# Substitutions in a minibinder against a Pleosporales AA1-like domain-containing protein

The target was an AA1-like domain-containing protein from Pleosporales.

Target sequence: MQLFYALLPLLPLVAANGRVHFNAFDHVNCQGFEETYSLNPAPVKGNFPGPRGAIQILETSAGCHLTLYTGANQSPNDGSRLRIPTDNANCFWNGNGFEKYRSFGYYCD

Starting binder sequence: MKLFITIELDDDDKNATVKYRTEGESEWKTKKLPLTKDGDSVTVDPFHYKSDSGKTYTFQNRLKKDGKKKHEFSYELQ

A model of the two together, with the target as the first chain:
């Protein structure tokens, strides 16, 4: 029975480093495709090559999220932040504004 | 640690020239990666980067073909 205790600590390490796969778009409602990202593992922060208005999650993962920032380098730049759960394969944008995002952070719990 | 990546689509429609460096380096490194056509876009083969801590990151992008040849990305890694 003691032999299997050594395997339990390894399971959380494998589960914590998921891949995120998403499209970025110039306009709200996932209009104006710009590029697709596949990033592994979390955490990864990054800057978009230009402003982006919407994100479509293509591959779901549990316990992770993508946070968008209106400024570069995860700066809110006096705008709002948009938190996108990666367990929901859908299109996400700020429905109340025309904010565009210049950076992101990919994080898992 | 910041990693800067520039992806340049070669005119032959077969390869991308990937230039990369970290924030602390003065010289850019270059790698050629194959392209795969994907409708009105191209998918660049995965770029693998091993950080100083030994952790390997994988980045892959699909890029639209709209005449823009140079795509600049920057990431912050642990």
């Amino acid at each position: 029975m003691q032999l299997f205790y050594a395997l339990l600590p390894l399971l959380p390490l494998v589960a914590a480093n998921g891949r995120v796969h998403f499209n970025a778009f110039d306009h709200v409602n996932c209009q104006g495709f710009e590029e697709t990202y596949s990033l592994n593992p979390a955490p990864v922060k990054g800057n978009f090559p230009g402003p982006r208005g919407a994100i479509q999650i293509l591959e779901t993962s549990a316990g992770c999220h993508l946070t968008l920032y209106t400024g570069a380098n995860q700066s809110p730049n006096d705008g709002s932040r948009l938190r996108i759960p990666t367990d929901n394969a859908n299109c996400f944008w700020n429905g109340n504004g025309f904010e565009k995002y210049r950076s992101f952070g990919y994080y898992c719990d | 640690m910041k990693l800067f990546i520039t992806i340049e689509l070669d005119d032959d429609d077969k390869n991308a020239t990937v230039k990369y460096r970290t924030e602390g380096e003065s010289e850019w490194k270059t790698k050629k990666l194959p392209l795969t056509k994907d409708g009105d876009s191209v998918t660049v083969d995965p770029f693998h980067y091993k950080s100083d801590s030994g952790k390997t990151y994988t980045f892959q992008n699909r890029l639209k073909k709209d005449g823009k040849k140079k795509h600049e990305f920057s990431y912050e890694l642990q």

All structures and changes in binding described here were predicted by computation, and none was checked by experiment.

1. In the K55W+E72D+Y75L mutant, predicted binding was far weaker than in the starting design. The binder's Tyr75, on strand 7, had rested against target Leu39, Val44 and Phe104, whereas the smaller leucine reached only Leu39. Trp55 lost the lysine's contact with target Pro41 and its hydrogen bond to the Ala42 backbone, while position 72 stayed peripheral. Either loss could have contributed.

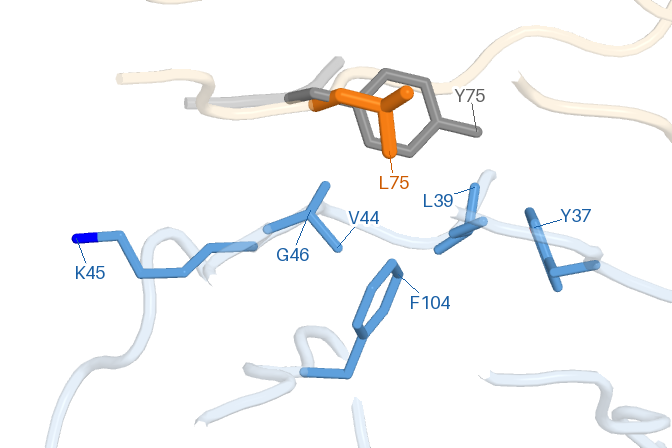
Y75L, with the old side chain in gray, the new one in orange and target residues, including Leu39, Val44 and Phe104, in blue. Only one of the repeated predictions is pictured each time, with dashes for its possible hydrogen bonds; a bond that most other predictions lack is treated as absent in the text.

2. The K55V+Y57V+K64Y form was predicted to perform far worse than the starting design. It could not be placed reliably on the target. Along binder strand 6, Lys55 and Tyr57 had covered target Pro41, and Lys64 had formed a salt bridge with target Glu34. Short valines and an uncharged tyrosine may have loosened both ends of the strand.

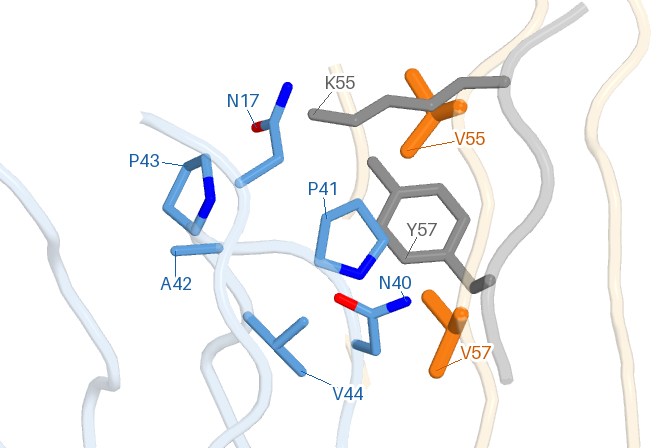
K55V and Y57V overlaid on the earlier design's pose, near target Pro41, Ala42 and Val44.

3. Predicted affinity following Q60E+L63R+Y75F was far lower than at the start, and no dependable binding arrangement emerged. The mutant put new charges on strand 6, where Gln60 had paired with the backbone of target Ser38, and removed the hydroxyl of binder Tyr75. These effects could not be separated.

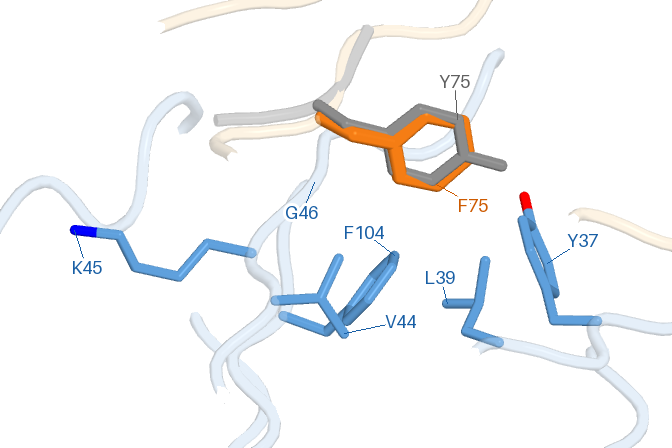
Y75F beside target Leu39, Val44 and Phe104.

4. H71R on the binder raised predicted binding above that of the starting design. His71, on strand 7, had made no lasting contact, but arginine lay against target Pro49. Its long side chain probably supplied the reach to meet the nonpolar proline ring. H71R was carried forward as the best design so far.

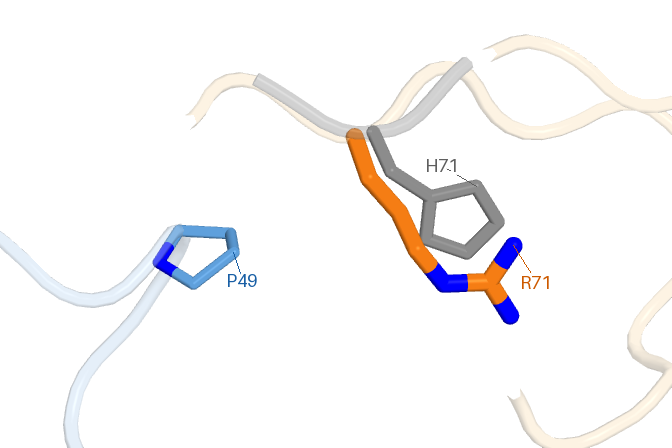
H71R beside target Pro49.

5. As a result of Q60L+S74L+L77Y, predicted affinity fell below that of the H71R design. Leu60 touched target Tyr37 but lost the backbone hydrogen bond with Ser38. Leu74 still paired with the backbone of target Asn47, though nonpolar contact replaced the serine's additional hydrogen bond, and position 77 remained marginal. A new salt bridge from binder Glu76 to target Lys45 apparently did not offset the losses, which included binder Lys2's hydrogen bond to target Asn73 and binder Lys55's contact with Pro41.

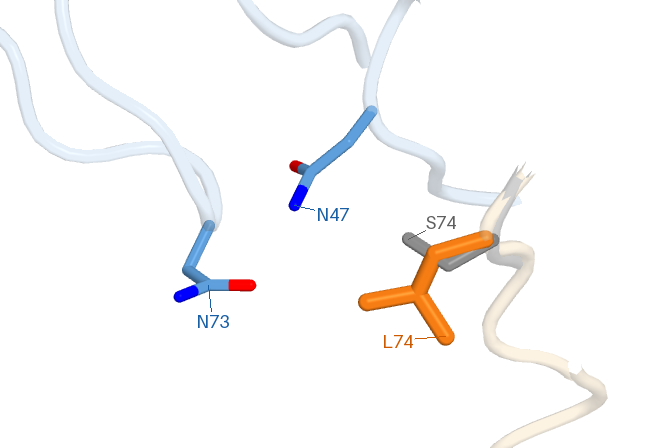
S74L beside target Asn47 and Asn73.

6. In the F59Q+R62Y+L63A mutant, modelled binding was far weaker than in the best design so far, with no trustworthy placement on the target. Binder Phe59 had leaned on target Leu39, and Arg62 had contacted target Phe33 and hydrogen-bonded to Thr36. A polar glutamine beside leucine, or the loss of the arginine, could have been responsible.

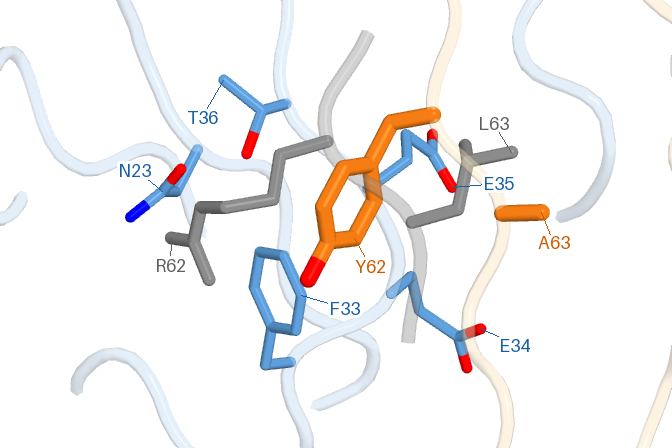
R62Y and L63A near target Asn23, Phe33 and Thr36.

7. The Q60F form was predicted to perform far worse than the best design so far. Phenylalanine kept the backbone hydrogen bond with target Ser38 and added contact with that residue. Elsewhere, however, binder Lys55 no longer rested on target Pro41, and binder Asn61 lost its hydrogen bond to the Thr36 backbone. The bulky ring may have disturbed the seating of strand 6.

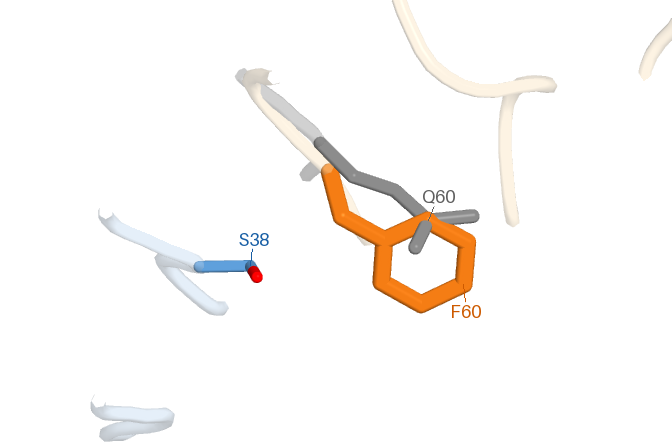
Q60F beside target Ser38.

8. Computed affinity following K64R was essentially unchanged. Arginine reproduced the lysine's contacts with target Phe33 and Glu34, including the salt bridge and backbone hydrogen bond to Glu34. Either long, positive side chain seemed suitable, and Lys64 was retained.

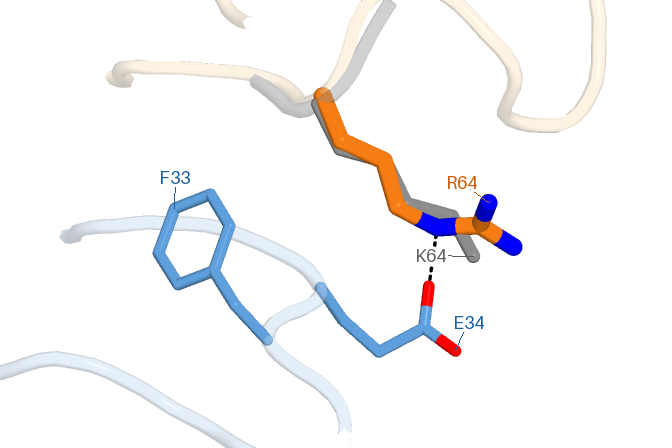
K64R beside target Phe33 and Glu34.

9. D66S on the binder left predicted binding about level with the best design so far. Neither residue at this loop position held a contact with the target, which probably explained why removing the charge mattered little. The substitution was not kept.

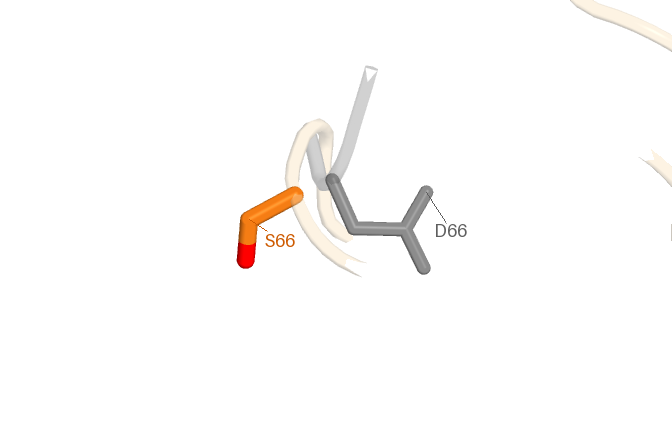
D66S, with no target residue near enough to be drawn.

10. As a result of K2S+L63H+E76W, predicted affinity dropped sharply, and the binder's position became uncertain. Binder Lys2 had hydrogen-bonded to target Asn73, Glu76 had run alongside target Lys45, and Leu63 had only grazed the surface. Serine may have been too short or tryptophan too large, but no single cause could be assigned.

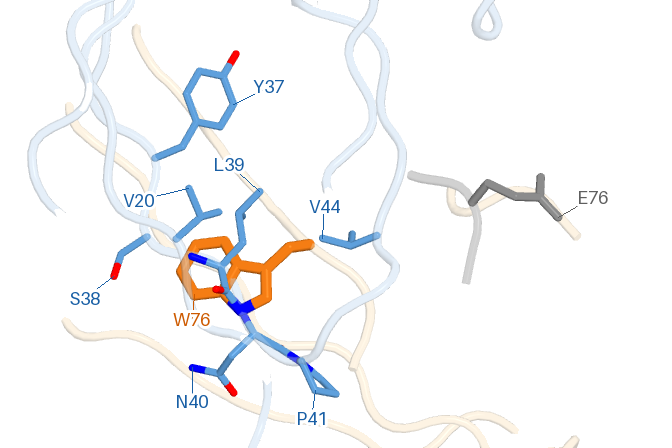
E76W overlaid on the earlier design's pose, with target residues including Tyr37, Leu39 and Val44.

11. In the L63F mutant, predicted binding was about as strong as in the best design so far. Leucine had skimmed target Phe33 through Glu35, whereas the larger ring settled against Glu35, and binder Tyr75 gained contact with target Gly46. A nonpolar ring probably had little to gain beside a charged glutamate. Leu63 stayed.

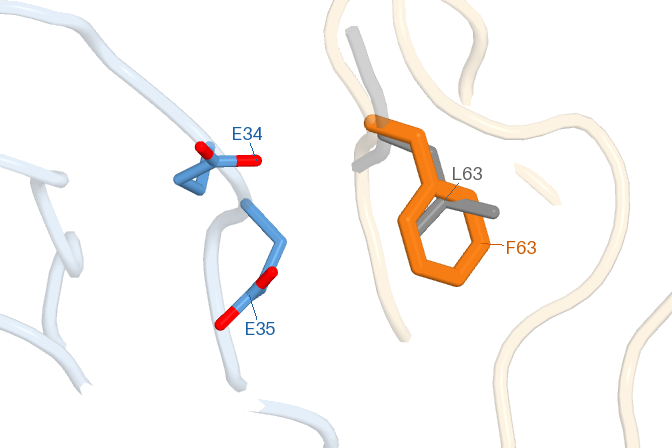
L63F beside target Glu34 and Glu35.

12. The Y57V+N61W+Y75I form was predicted to perform far worse than the best design so far, and it yielded no reliable complex. The two binder tyrosines had covered target Pro41, Leu39 and Phe104, which smaller branched side chains may have been unable to do. Tryptophan also replaced an asparagine that had hydrogen-bonded to the backbone of target Thr36.

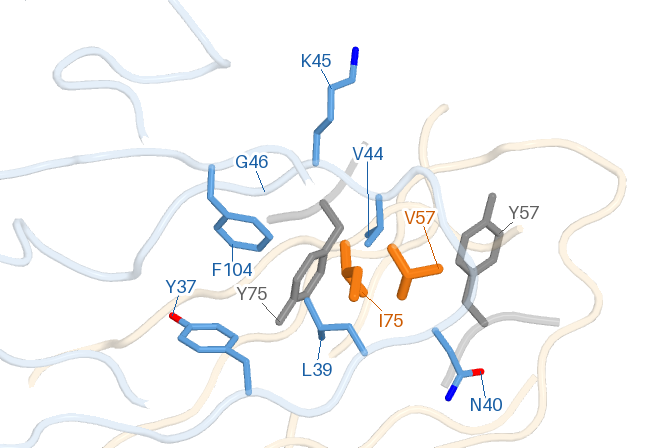
Y75I and Y57V overlaid on the earlier design's pose, near target Leu39, Val44 and Phe104.

13. Predicted affinity following F73M was about the same as before. Binder Phe73 had contacted target Tyr37 and Pro49, and methionine kept only Pro49. A flexible nonpolar side chain thus appeared adequate here, although Phe73 remained in the design.

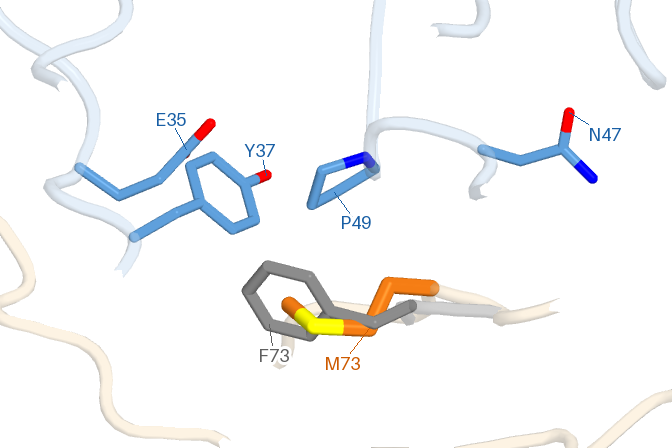
F73M near target Tyr37 and Pro49.

14. L77V on the binder left modelled binding roughly flat. The leucine's faint contact with target Val44 disappeared, as did the contact between binder Gln78 and target Pro43. This suggested that the binder's last two residues contributed little, and the substitution was not adopted.

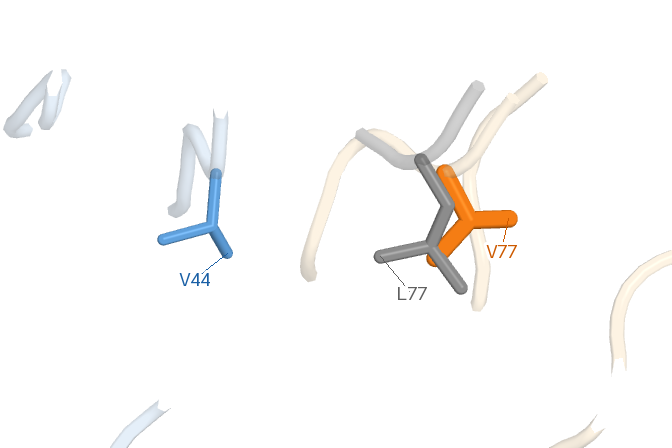
L77V near target Val44.

15. As a result of F59M+N61H+K68P, predicted affinity rose above that of the best design so far. Met59 preserved the nonpolar contact with target Leu39. His61 exchanged the asparagine's hydrogen bond to the target Thr36 backbone for contact with Tyr37, and binder Arg62 gained packing against Thr36. Loop position 68 still made no lasting contact. A closer fit along strand 6 was a plausible cause, though proline might also have stiffened the loop. All three substitutions were carried forward with H71R.

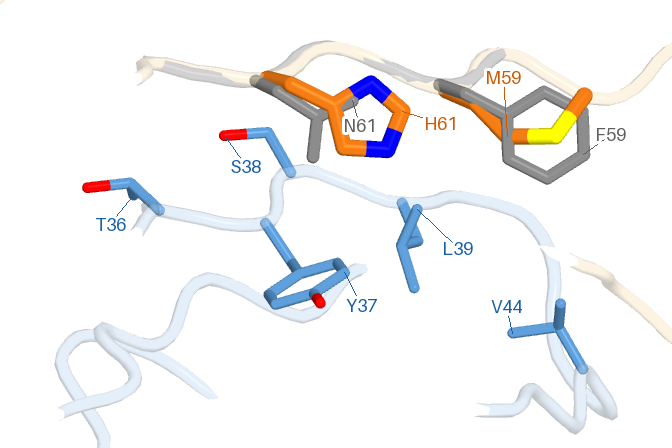
F59M and N61H near target Thr36, Tyr37 and Leu39.

16. In the T58L+E72F+Y75Q mutant, predicted binding was far weaker than in the updated best design so far, and no binding arrangement could be trusted. Binder Thr58 had paired with the backbone of target Asn40, while Glu72 had been peripheral. Replacing Tyr75 with polar glutamine may have left target Leu39 and Phe104 without a suitable partner.

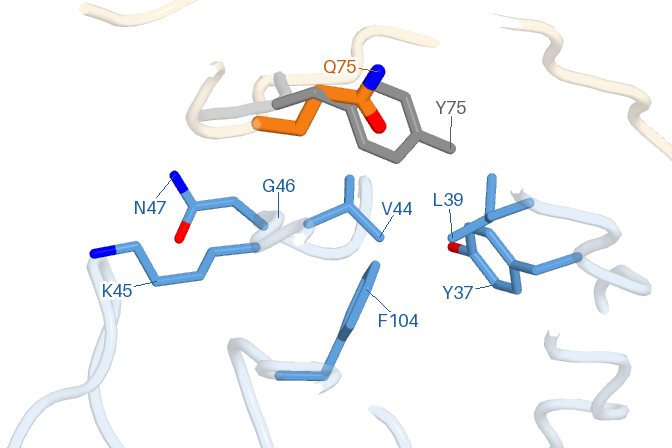
Y75Q overlaid on the earlier design's pose, near target Leu39, Val44 and Phe104.

17. The T56S+Q60Y+Y75L form was predicted to perform far worse than the best design so far. Position 56 stayed at the fringe, and Tyr60 added contacts with target Thr36 and Ser38 while keeping its backbone pairing. Leu75 again reached target Leu39 but missed Phe104. Both that gap and the ring at position 60 were plausible causes, given the result for Q60F alone.

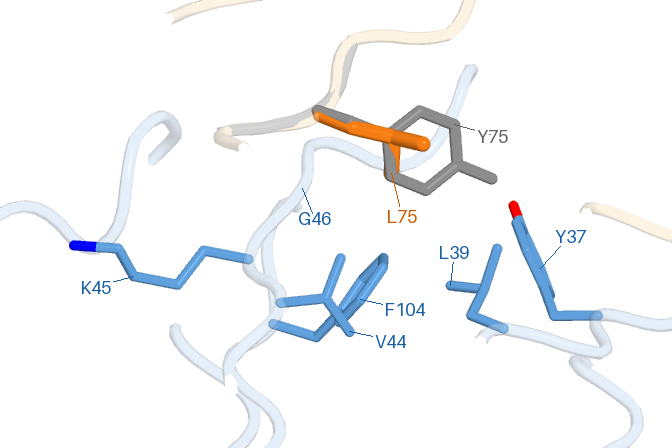
Y75L near target Tyr37, Leu39 and Phe104.

18. Computed affinity following R62E+F73Q+E76D was lower than in the best design so far. Glu62 kept its backbone pairing with target Thr36 but lost the arginine's other hydrogen bonds, to Asn23 and Thr36, and its contact with Phe33. Gln73 added hydrogen bonds to target Tyr37 and the Asn47 backbone, and Asp76 formed a salt bridge with target Lys45. These polar gains, which carry a cost in displaced water, may have been too small to compensate.

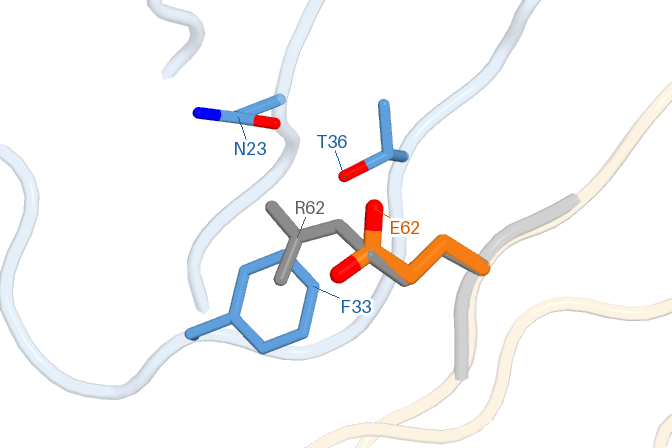
R62E beside target Asn23, Phe33 and Thr36.

19. E76I on the binder left predicted binding on a par with the best design so far. Isoleucine, like glutamate, lay against target Lys45 and hydrogen-bonded to it backbone to backbone, so the negative charge seemed dispensable. Glu76 was retained.

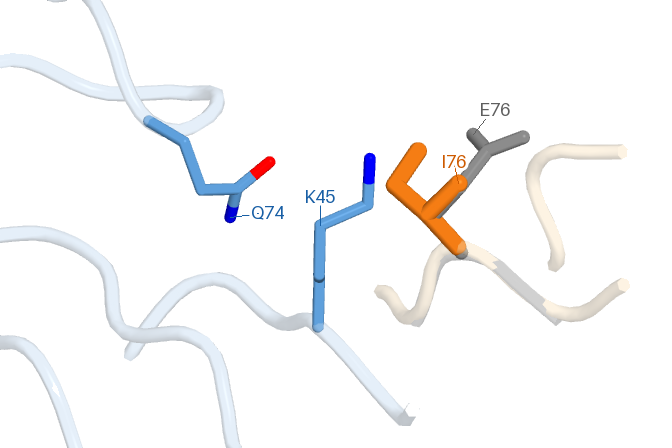
E76I near target Lys45 and Gln74.

The best design overall was mutant 15, which carried F59M+N61H+K68P+H71R relative to the start. It was predicted to bind far better than the starting design, and its interface was modelled with confidence.

Final binder sequence: MKLFITIELDDDDKNATVKYRTEGESEWKTKKLPLTKDGDSVTVDPFHYKSDSGKTYTMQHRLKKDGPKKREFSYELQ

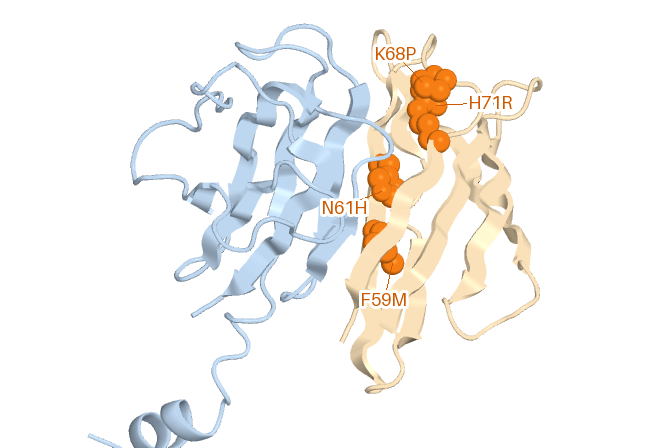
The whole final complex, with the target in pale blue, the binder in pale orange and the side chains that differ from the start as orange spheres.

The predictions favored a binder that paired backbone to backbone with two stretches of the target: strand 6 with Glu34, Thr36, Ser38 and Asn40, and strand 7 with Lys45 and Asn47. On strand 6, the favored side chains were tyrosine at 57 against target Pro41 and Val44, nonpolar methionine or phenylalanine at 59 against Leu39, and histidine at 61 against Tyr37, although Met59 and His61 were never tested separately. Long, positive side chains completed this strand: Lys55 at target Pro41, Arg62 at target Asn23, Phe33 and Thr36, and lysine or arginine at 64 opposite Glu34.

On strand 7, the predictions favored arginine at 71, the only substitution shown to help alone, and phenylalanine or methionine at 73, both positions meeting target Pro49. They also favored keeping Tyr75 against target Leu39 and Phe104. Every mutant that replaced it fared far worse, though each carried other substitutions too. Binder positions 63, 66, 76 and 77 tolerated the single substitutions tried.

The clearest thing to avoid was an aromatic ring in place of binder Gln60, followed, on evidence from combined substitutions, by removal of Tyr57, Arg62 or Tyr75. New salt bridges to target Lys45 did not rescue predicted binding when established hydrogen bonds and packing were lost elsewhere.